The starting design is an antibody Fv that sits against a helical stretch and a neighbouring loop and strand of an XdhC family protein from a Thermoanaerobaculia bacterium. All structures and binding effects here are computed, not measured.

Target: MTETVDSLLAASAAEGETVALATVVAGPGTGSRLLVWPAGHTFGDLGWPRLNQRVALYAEQMFDRGAGAPLIKRFAVPGAAEAEVRIDFLSGTAR

Starting design: VH: EVQLQQSGAELVKPGASVKISCKASGYDFEYSAINWVKQSRGKSLEWIGYIDFLDGETNYNQRFKGKATLTVDKSSSTAYIQLNSLTSEDSAVYYCARSRSNNPRLFRYWGQGTSVTVSS VL: DIVMTQTTSSLSASLGDRVTISCRASQDIEEGLNWYQQKPDGTVKLLLYYASDLISGVPSRFSGSGSGTDYSLTISNLEPEDIATYYCQQGEELPVTFGGGTKLEIK

Modelled complex:
């Protein structure tokens, strides 16, 4: 399998697709990444199914509002902890 | 924006069947699930089941197996519920609601509801 | 099945008030709790998901809290458009179940 977060980002950029990239930047799961497309599918894993779902739905809402600057949002995760997730909204450059 | 448009009200006799449509429009129909919810007069909301828009897979509340059949037509972006062998207990407003396929239990967008009245 | 209980079926408040609507699950639902608003005309909208995450476009005077089996929806600075019935809903396991609803009226 050759699909990775980086390869899919490159493919989306090449095709001019909009995609969100979520990255855990602090707390449990730091370094984990998730891609979210406006069509509703995802690729990757932030460490918990519920975290993946919450982040994906948050990104979907931001797509609906015309996604803006990168943001950081905190999410509760198991063990009374929080994960800080940076979400970047990327547009393709294939034009 | 995502919109769900349901077919109009139905007045039917006991023993009949009815088919309600729910047409989806807007950005995001790939990877969607359509849920159906029943609300009898003066009562809470009751989940009937969902159907995955892409592959047609269904999951039913056991209480509605045999009563309800869920289908989709991908070419027209329309989901359907068929209710069979109607009785007065089936009189209700029926809603469709859209979820993401990876979270089919969160009802992000709702149709306007379709009133079904079963009278003798 | 997970039973969702909203013990207050009807609630009357004045404009500008802060109201809290309670919801209890028969077992731990790990914050897999959503809140819906049903207007008198039958229109249903999702307000909050995962107990406290606000849907885009919903006014910030709406907030949610809770964990385990006990959850609440708070509306601060009550406005006329908040006249509605509020339902909690668990999505932690199938079948999906809803609370009985809390009808909010402005006196």
């Amino acid at each position: 399998m050759t699909e990775t977060v980086d390869s899919l980002l490159a493919a989306s950029a090449a095709e001019g697709e909009t995609v969100a990239l979520a990255t855990v930047v602090a707390g449990p799961g730091t370094g984990s990444r998730l891609l979210v497309w406006p069509a509703g599918h995802t690729f990757g894993d932030l460490g918990w199914p519920r975290l993946n779902q919450r982040v994906a739905l948050y990104a979907e809402q931001m797509f609906d509002r015309g996604a803006g600057a990168p943001l950081i949002k905190r999410f509760a995760v198991p063990g009374a902890a929080e994960a800080e997730v940076r979400i970047d909204f990327l547009s393709g450059t294939a034009r | 924006e995502v919109q769900l448009q349901q077919s109009g009200a139905e007045l039917v006799k006991p023993g009949a069947s009815v088919k309600i449509s729910c047409k989806a429009s807007g950005y995001d129909f790939e990877y969607s699930a359509i849920n159906w919810v029943k609300q009898s007069r003066g009562k809470s909301l009751e989940w009937i089941g969902y159907i995955d828009f892409l592959d047609g897979e269904t999951n039913y509340n056991q209480r509605f197996k045999g009563k309800a059949t869920l289908t989709v037509d991908k070419s027209s972006s329309t989901a359907y519920i068929q209710l069979n062998s109607l009785t007065s207990e089936d009189s209700a407003v029926y809603y469709c609601a859209r979820s993401r396929s990876n979270n089919p239990r969160l009802f992000r967008y709702w149709g306007q509801g379709t009133s079904v009245t079963v009278s003798s | 099945d997970i039973v969702m209980t909203q013990t207050t079926s009807s609630l009357s408040a004045s404009l500008g008030d802060r109201v809290t609507i309670s919801c209890r699950a028969s077992q731990d639902i790990e914050e897999g709790l959503n809140w819906y608003q049903q207007k008198p005309d039958g229109t249903v909208k999702l307000l909050l998901y995962y107990a406290s995450d606000l849907i885009s476009g919903v006014p910030s005077r709406f907030s949610g809290s809770g964990s385990g089996t006990d959850y609440s929806l708070t509306i601060s600075n009550l406005e006329p458009e908040d006249i509605a019935t509020y339902y909690c809903q668990q999505g932690e396991e199938l079948p999906v179940t809803f609370g009985g609803g809390t009808k909010l009226e402005i006196k």

Binder residues carry H: or L: for the heavy or light chain and are numbered sequentially along each; unprefixed residues belong to the target. H:R98 and H:R100 form salt bridges with E60, while L:E30 and L:E92 pair with R50, and L:D53 with R54. H:L106 and L:Y49 lie against L57, and H:Y31 covers A39, G40 and H41. Each mutant is made from the template, the best design so far.

What would you expect from H:N103Q with L:I55M? H:N103 rests against Q53, and L:I55 only grazes Q61.

Result: Expect stronger binding; this becomes the template. H:Q103 moves onto L57, L:M55 lies against L57 and Q61, and H:R100 shifts its hydrogen bonding from the backbone of G40 to that of P38 and A39. Better burial of the hydrophobic L57 may explain the gain, though neither substitution is tested alone.

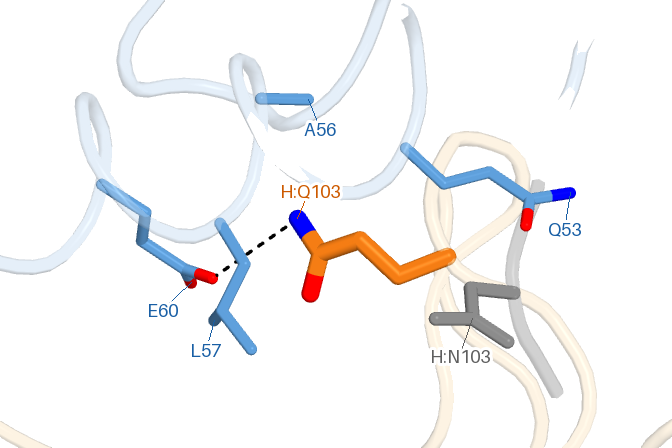
H:N103Q near Q53, A56, L57 and E60, with the old side chain gray, the new one orange and target residues blue. Each close-up shows one of several predicted models, with close polar atoms joined by dashes; the text follows the consensus of the predictions, so the two can differ.

How does L:Y50L affect the favourability of binding? This CDR-L2 tyrosine lies against R50, Q53 and R54 and hydrogen-bonds to Q53.

Result: It is predicted to go down, so the template stays. Leucine contacts Q53, R54 and L57 and keeps a backbone hydrogen bond to R54, but loses the R50 contact and the bond to Q53. A broad aromatic ring probably suits these arginines better.

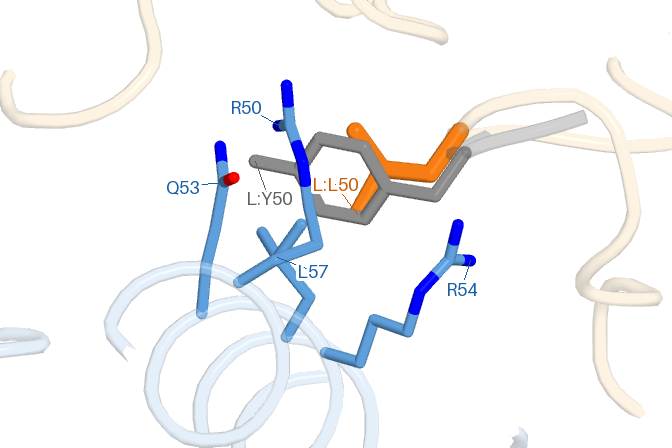
L:Y50L beside R50, Q53, R54 and L57.

What is the effect of H:P104V with L:Y49V? The proline just brushes Q53, while the framework tyrosine contacts L57 and hydrogen-bonds to Q61.

Result: Unfavourable: predicted binding suffers, and both are dropped. L:V49 still meets L57 but cannot bond to Q61, and H:V104 has no lasting contact. CDR-H3 also loses hydrogen bonds to the backbone of A39 and G40. Either the missing hydroxyl or a loop loosened without proline could be responsible.

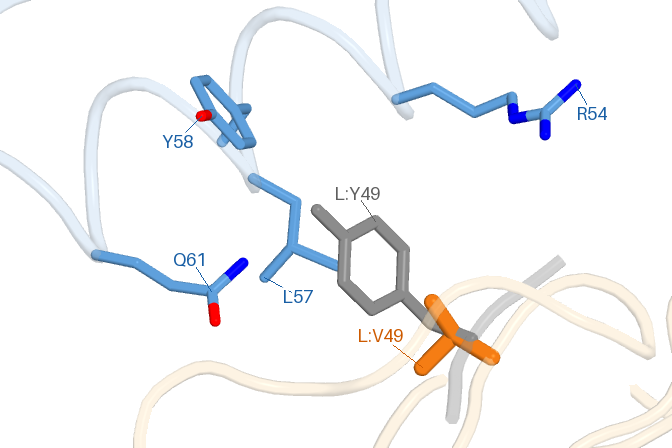
L:Y49V beside R54, L57, Y58 and Q61.

True or false: a mutant with H:N102Y and L:G32A binds about as well as the template? H:N102 contacts G40, T42 and A56 and hydrogen-bonds to the G40 backbone; L:G32 grazes R50.

Result: False; it is predicted to bind better and becomes the template. H:Y102 spans G40, A56 and L57 and hydrogen-bonds to E60. L:A32 still only grazes R50, though L:E30 gains a salt bridge there. A ring that covers nonpolar surface while offering its hydroxyl to an acid is a plausible cause, but alanine may contribute.

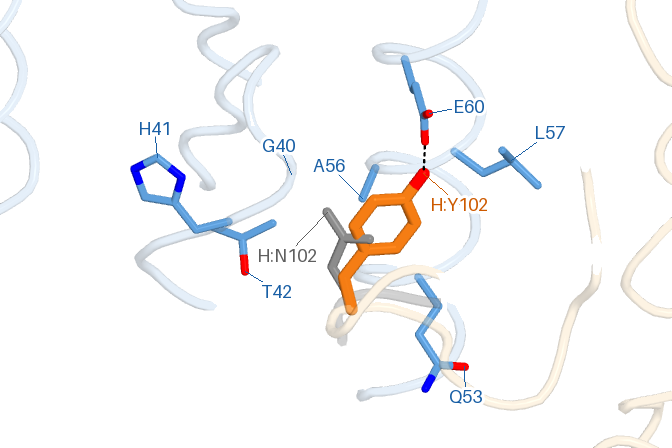
H:N102Y among G40, T42, A56, L57 and E60.

What should happen with H:R100Y? The arginine forms a salt bridge with E60 and hydrogen-bonds to the backbone of P38 and A39.

Result: Expect far weaker binding; the template stands. Tyrosine lies against A39, G40 and E60 without those polar bonds, and H:R98 and H:Y102 also lose their bonds to E60. Arginine's charge and reach apparently let it hold the target's loop and helix at once.

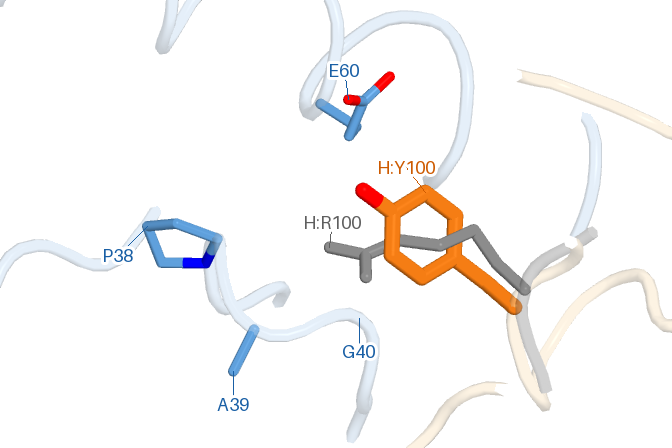
H:R100Y beside P38, A39, G40 and E60.

Does L:E30D make binding more or less favourable? The glutamate forms a salt bridge with R50, and its backbone hydrogen-bonds to the same residue.

Result: Predicted binding is essentially unaffected, and the template is kept. The shorter aspartate hardly reaches R50, which suggests those bonds contribute little.

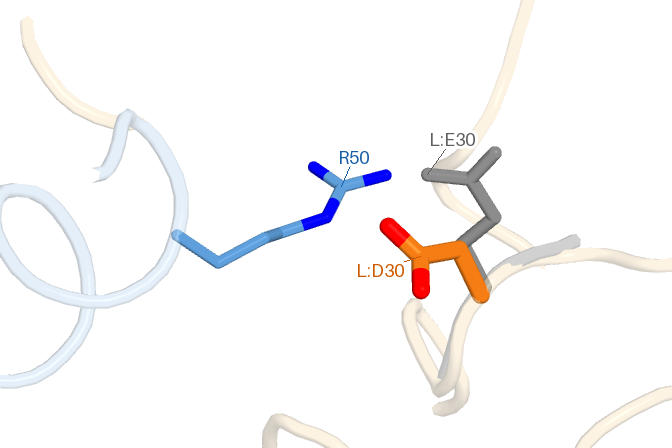
L:E30D beside R50.

How would you characterise H:S101E? This CDR-H3 serine makes only glancing contact with G40.

Result: Favourable: modelled binding improves, and the substitution is carried forward. Glutamate merely brushes G40 and H41, while its neighbour H:Y102 now also lies against E60. Its own contacts do not explain the gain, which may come indirectly through the loop.

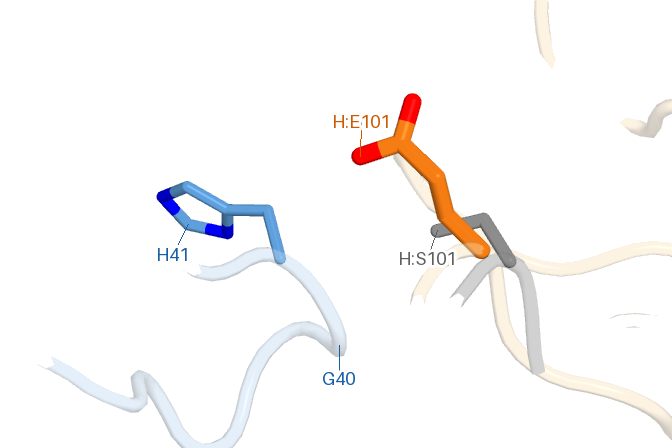
H:S101E beside G40 and H41.

True or false: H:R98H with L:Y49M leaves binding about equal to the template's? H:R98 pairs with E60, and L:Y49 contacts L57 and bonds to Q61.

Result: False; predicted binding is far worse, and neither is kept. Histidine has no stable contact, and methionine retains L57 without the Q61 bond. H:L106 also leaves L57, and H:R108 loses its salt bridge with D64. Polar losses on both chains probably add up, in unknown shares.

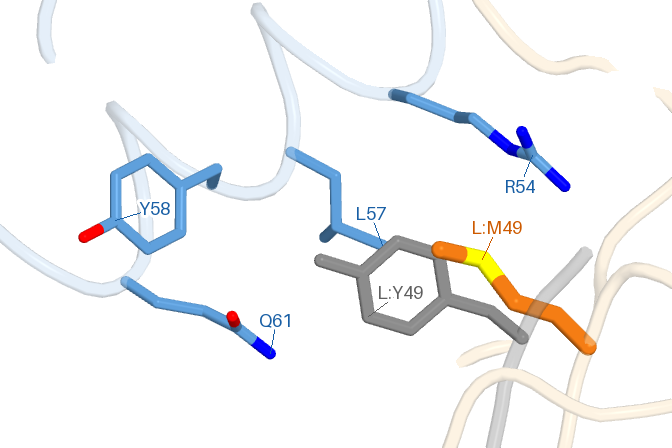
L:Y49M beside R54, L57, Y58 and Q61.

What would you expect from H:R100L with H:Y102H? The arginine bonds to E60 and the backbone of P38 and A39; the tyrosine covers G40, A56 and L57 and bonds to E60.

Result: Expect much weaker binding, so the template stays. Leucine keeps only a contact with G40. Histidine sits against G40, T42 and A56, bonding to the G40 backbone. Neither position now engages E60, a likely reason for the drop.

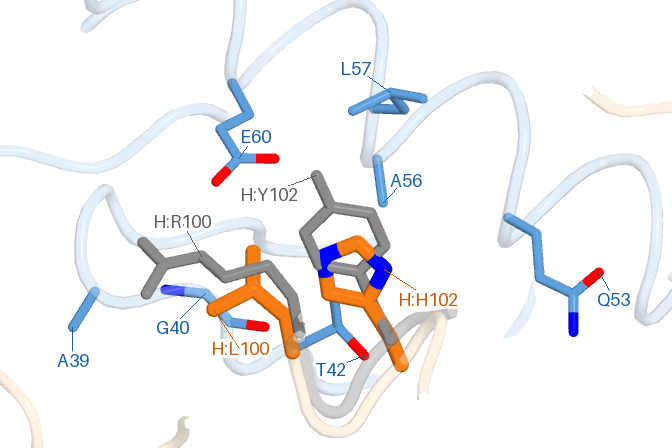
H:R100L and H:Y102H among A39, G40, T42, A56, L57 and E60.

How does the favourability of binding respond to H:E101Y? The glutamate only skims G40 and H41.

Result: It falls in the prediction, and glutamate stays. Tyrosine just brushes G40, while H:Y102 gains contact with T42. These contacts offer little explanation, but glutamate's advantage over both serine and tyrosine suggests that negative charge helps this arginine-rich loop.

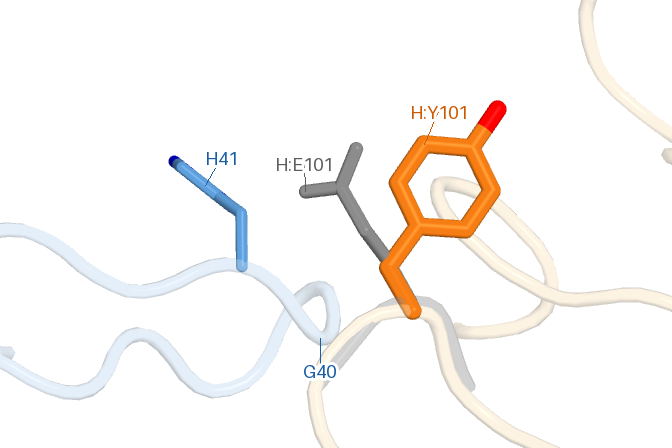
H:E101Y beside G40 and H41.

What is the effect of H:Q103N, which restores the starting residue? In this template the glutamine rests against Q53.

Result: Favourable: computed binding improves, giving a new template. Asparagine also rests against Q53, L:M55 regains contact with L57, and L:Y50 lets go of Q53. The shorter amide may fit better now that H:Y102 covers L57. The first mutant's gain may therefore have come from L:M55, although the surroundings have since changed.

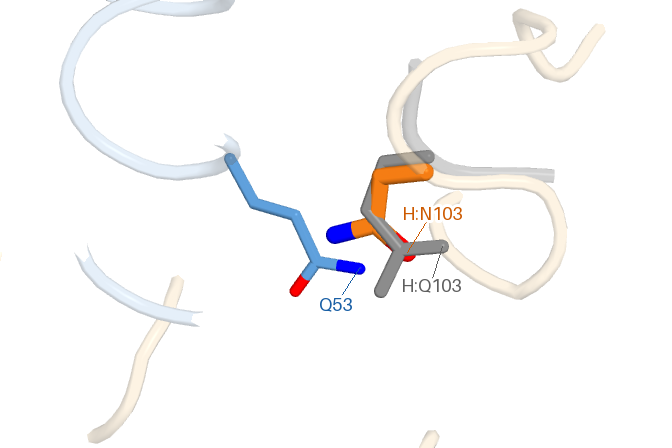
H:Q103N beside Q53.

True or false: the L:Y50R mutant and the template bind about equally? The tyrosine now lies against R50 and R54.

Result: False; the mutant is predicted to be far worse and is discarded. It cannot be placed reliably on the target, so its contacts are unknown. Repulsion from R50 and R54 is a reasonable guess.

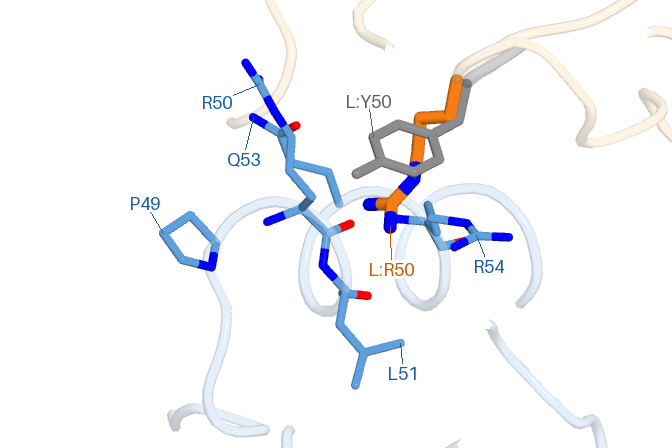
L:Y50R laid onto the template's pose, near R50, Q53 and R54.

What should follow from H:G56D? This CDR-H2 glycine has no persistent contact with the target.

Result: Expect roughly unchanged binding; the template remains. Aspartate makes no lasting contact either, and is probably too distant for its charge to matter.

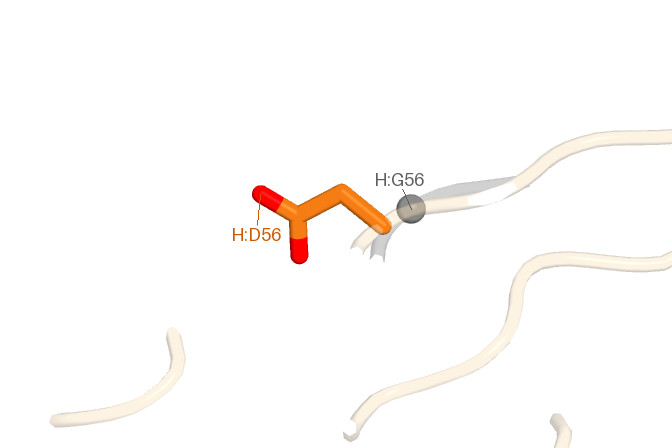
H:G56D, with no target residue close enough to draw.

Does L:S52T change how favourable binding is? The serine lies in CDR-L2 without steadily touching the target.

Result: In the model it is about the same, and serine stays. Threonine grazes R54, so its extra methyl group presumably buries too little surface to count.

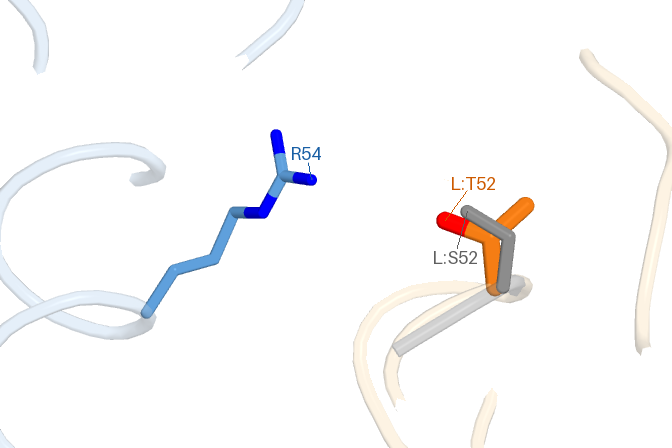
L:S52T beside R54.

How would you characterise L:Y49Q with L:E92S? The tyrosine contacts L57 and bonds to Q61, and the CDR-L3 glutamate pairs with R50.

Result: Strongly unfavourable: predicted binding suffers greatly, and both are dropped. Glutamine touches L57 but misses the Q61 bond, and serine loses R50. Every replacement of L:Y49 has lost that bond, suggesting that the ring positions the hydroxyl well, but each came with another substitution.

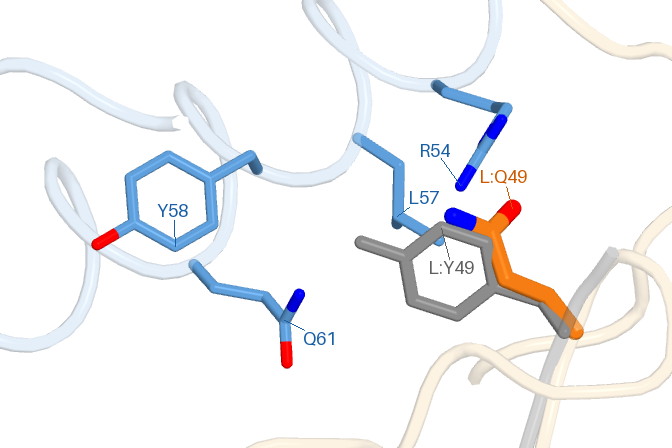
L:Y49Q beside R54, L57, Y58 and Q61.

True or false: H:N103D with L:M55N binds about as well as the template? H:N103 contacts Q53, and L:M55 covers L57 and Q61.

Result: False; predicted binding is worse, and the template holds. H:D103 keeps the Q53 contact, whereas L:N55 leaves L57 and scarcely reaches Q61. Lost hydrophobic contact is the likelier cause, though the new charge cannot be excluded.

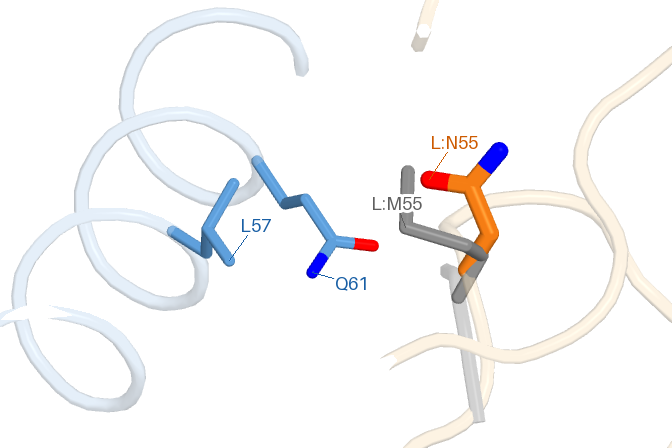
L:M55N beside L57 and Q61.

What would you expect from H:Y102I with H:Y109D? H:Y102 covers G40, A56, L57 and E60, bonding to E60 and, through its backbone, to Q53. H:Y109 hydrogen-bonds to D64.

Result: Expect weaker binding; neither is kept. Isoleucine settles against T42, N52, Q53 and A56, keeping the backbone bond but giving up L57 and E60. H:D109 has no stable contact and may be repelled by D64. Either loss could explain the decline.

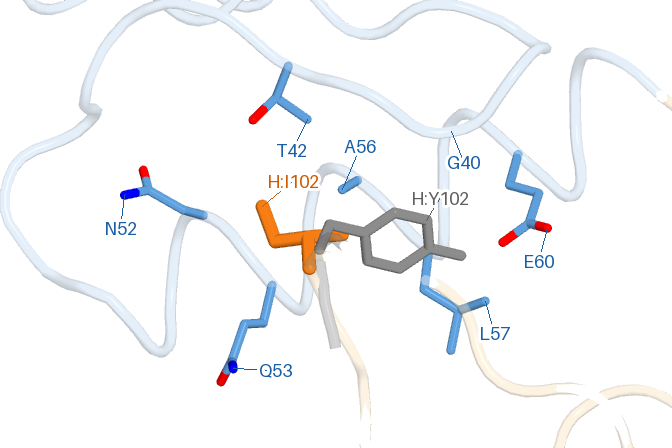
H:Y102I among T42, N52, Q53, A56, L57 and E60.

How does L:E92N affect the favourability of binding? The glutamate forms a salt bridge with R50.

Result: It is predicted to stay about level, and the template is unchanged. Asparagine hydrogen-bonds to R50, so a neutral polar partner seems sufficient here.

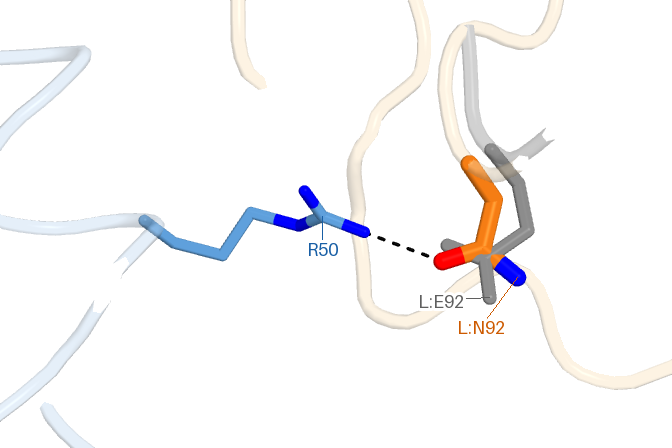
L:E92N beside R50.

The best design overall is the template left by H:Q103N, which differs from the start by H:S101E, H:N102Y, L:G32A and L:I55M. It is predicted to bind far better than the starting design, and its interface is modelled with confidence.

Final design: VH: EVQLQQSGAELVKPGASVKISCKASGYDFEYSAINWVKQSRGKSLEWIGYIDFLDGETNYNQRFKGKATLTVDKSSSTAYIQLNSLTSEDSAVYYCARSREYNPRLFRYWGQGTSVTVSS VL: DIVMTQTTSSLSASLGDRVTISCRASQDIEEALNWYQQKPDGTVKLLLYYASDLMSGVPSRFSGSGSGTDYSLTISNLEPEDIATYYCQQGEELPVTFGGGTKLEIK

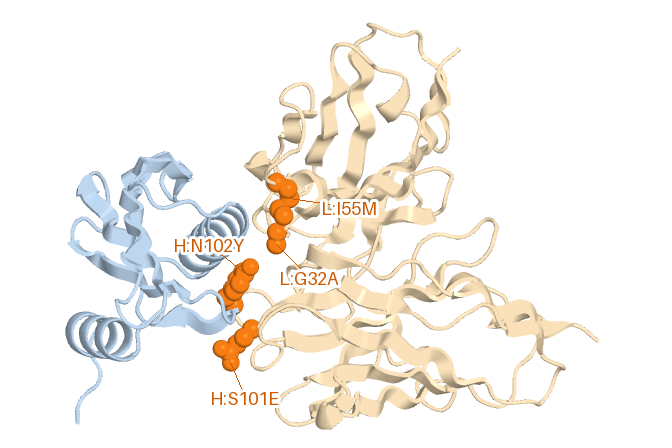
The final complex, with the target pale blue, the binder pale orange and side chains that differ from the start as orange spheres.

The predictions favour a binder that matches the charges along the target's helix and covers L57 between them. On the acidic side, H:R98, H:R100 and H:R108 pair with E60, while H:R108 and H:Y109 engage D64. Arginine at H:100, which also bonds to the target's loop backbone, has the clearest support. Beside it, glutamate is preferred at H:101 despite little direct contact, and the short amide of asparagine at H:103.

Around L57, the favoured side chains are long or aromatic: methionine at L:55, and tyrosines at H:102 and L:49 whose hydroxyls reach E60 and Q61. These preferences are inferred from paired substitutions, and L:A32 was never isolated either. On the basic side, the models favour tyrosine at L:50 against R50 and R54, with L:D53 pairing with R54 and an acid or amide at L:92 meeting R50.

The predictions argue against uncharged replacements for the arginines at E60, positive charge or leucine at L:50, and side chains that keep a tyrosine's packing but lose its hydrogen bond. The substitutions tried at L:30, L:52 and H:56 make little predicted difference.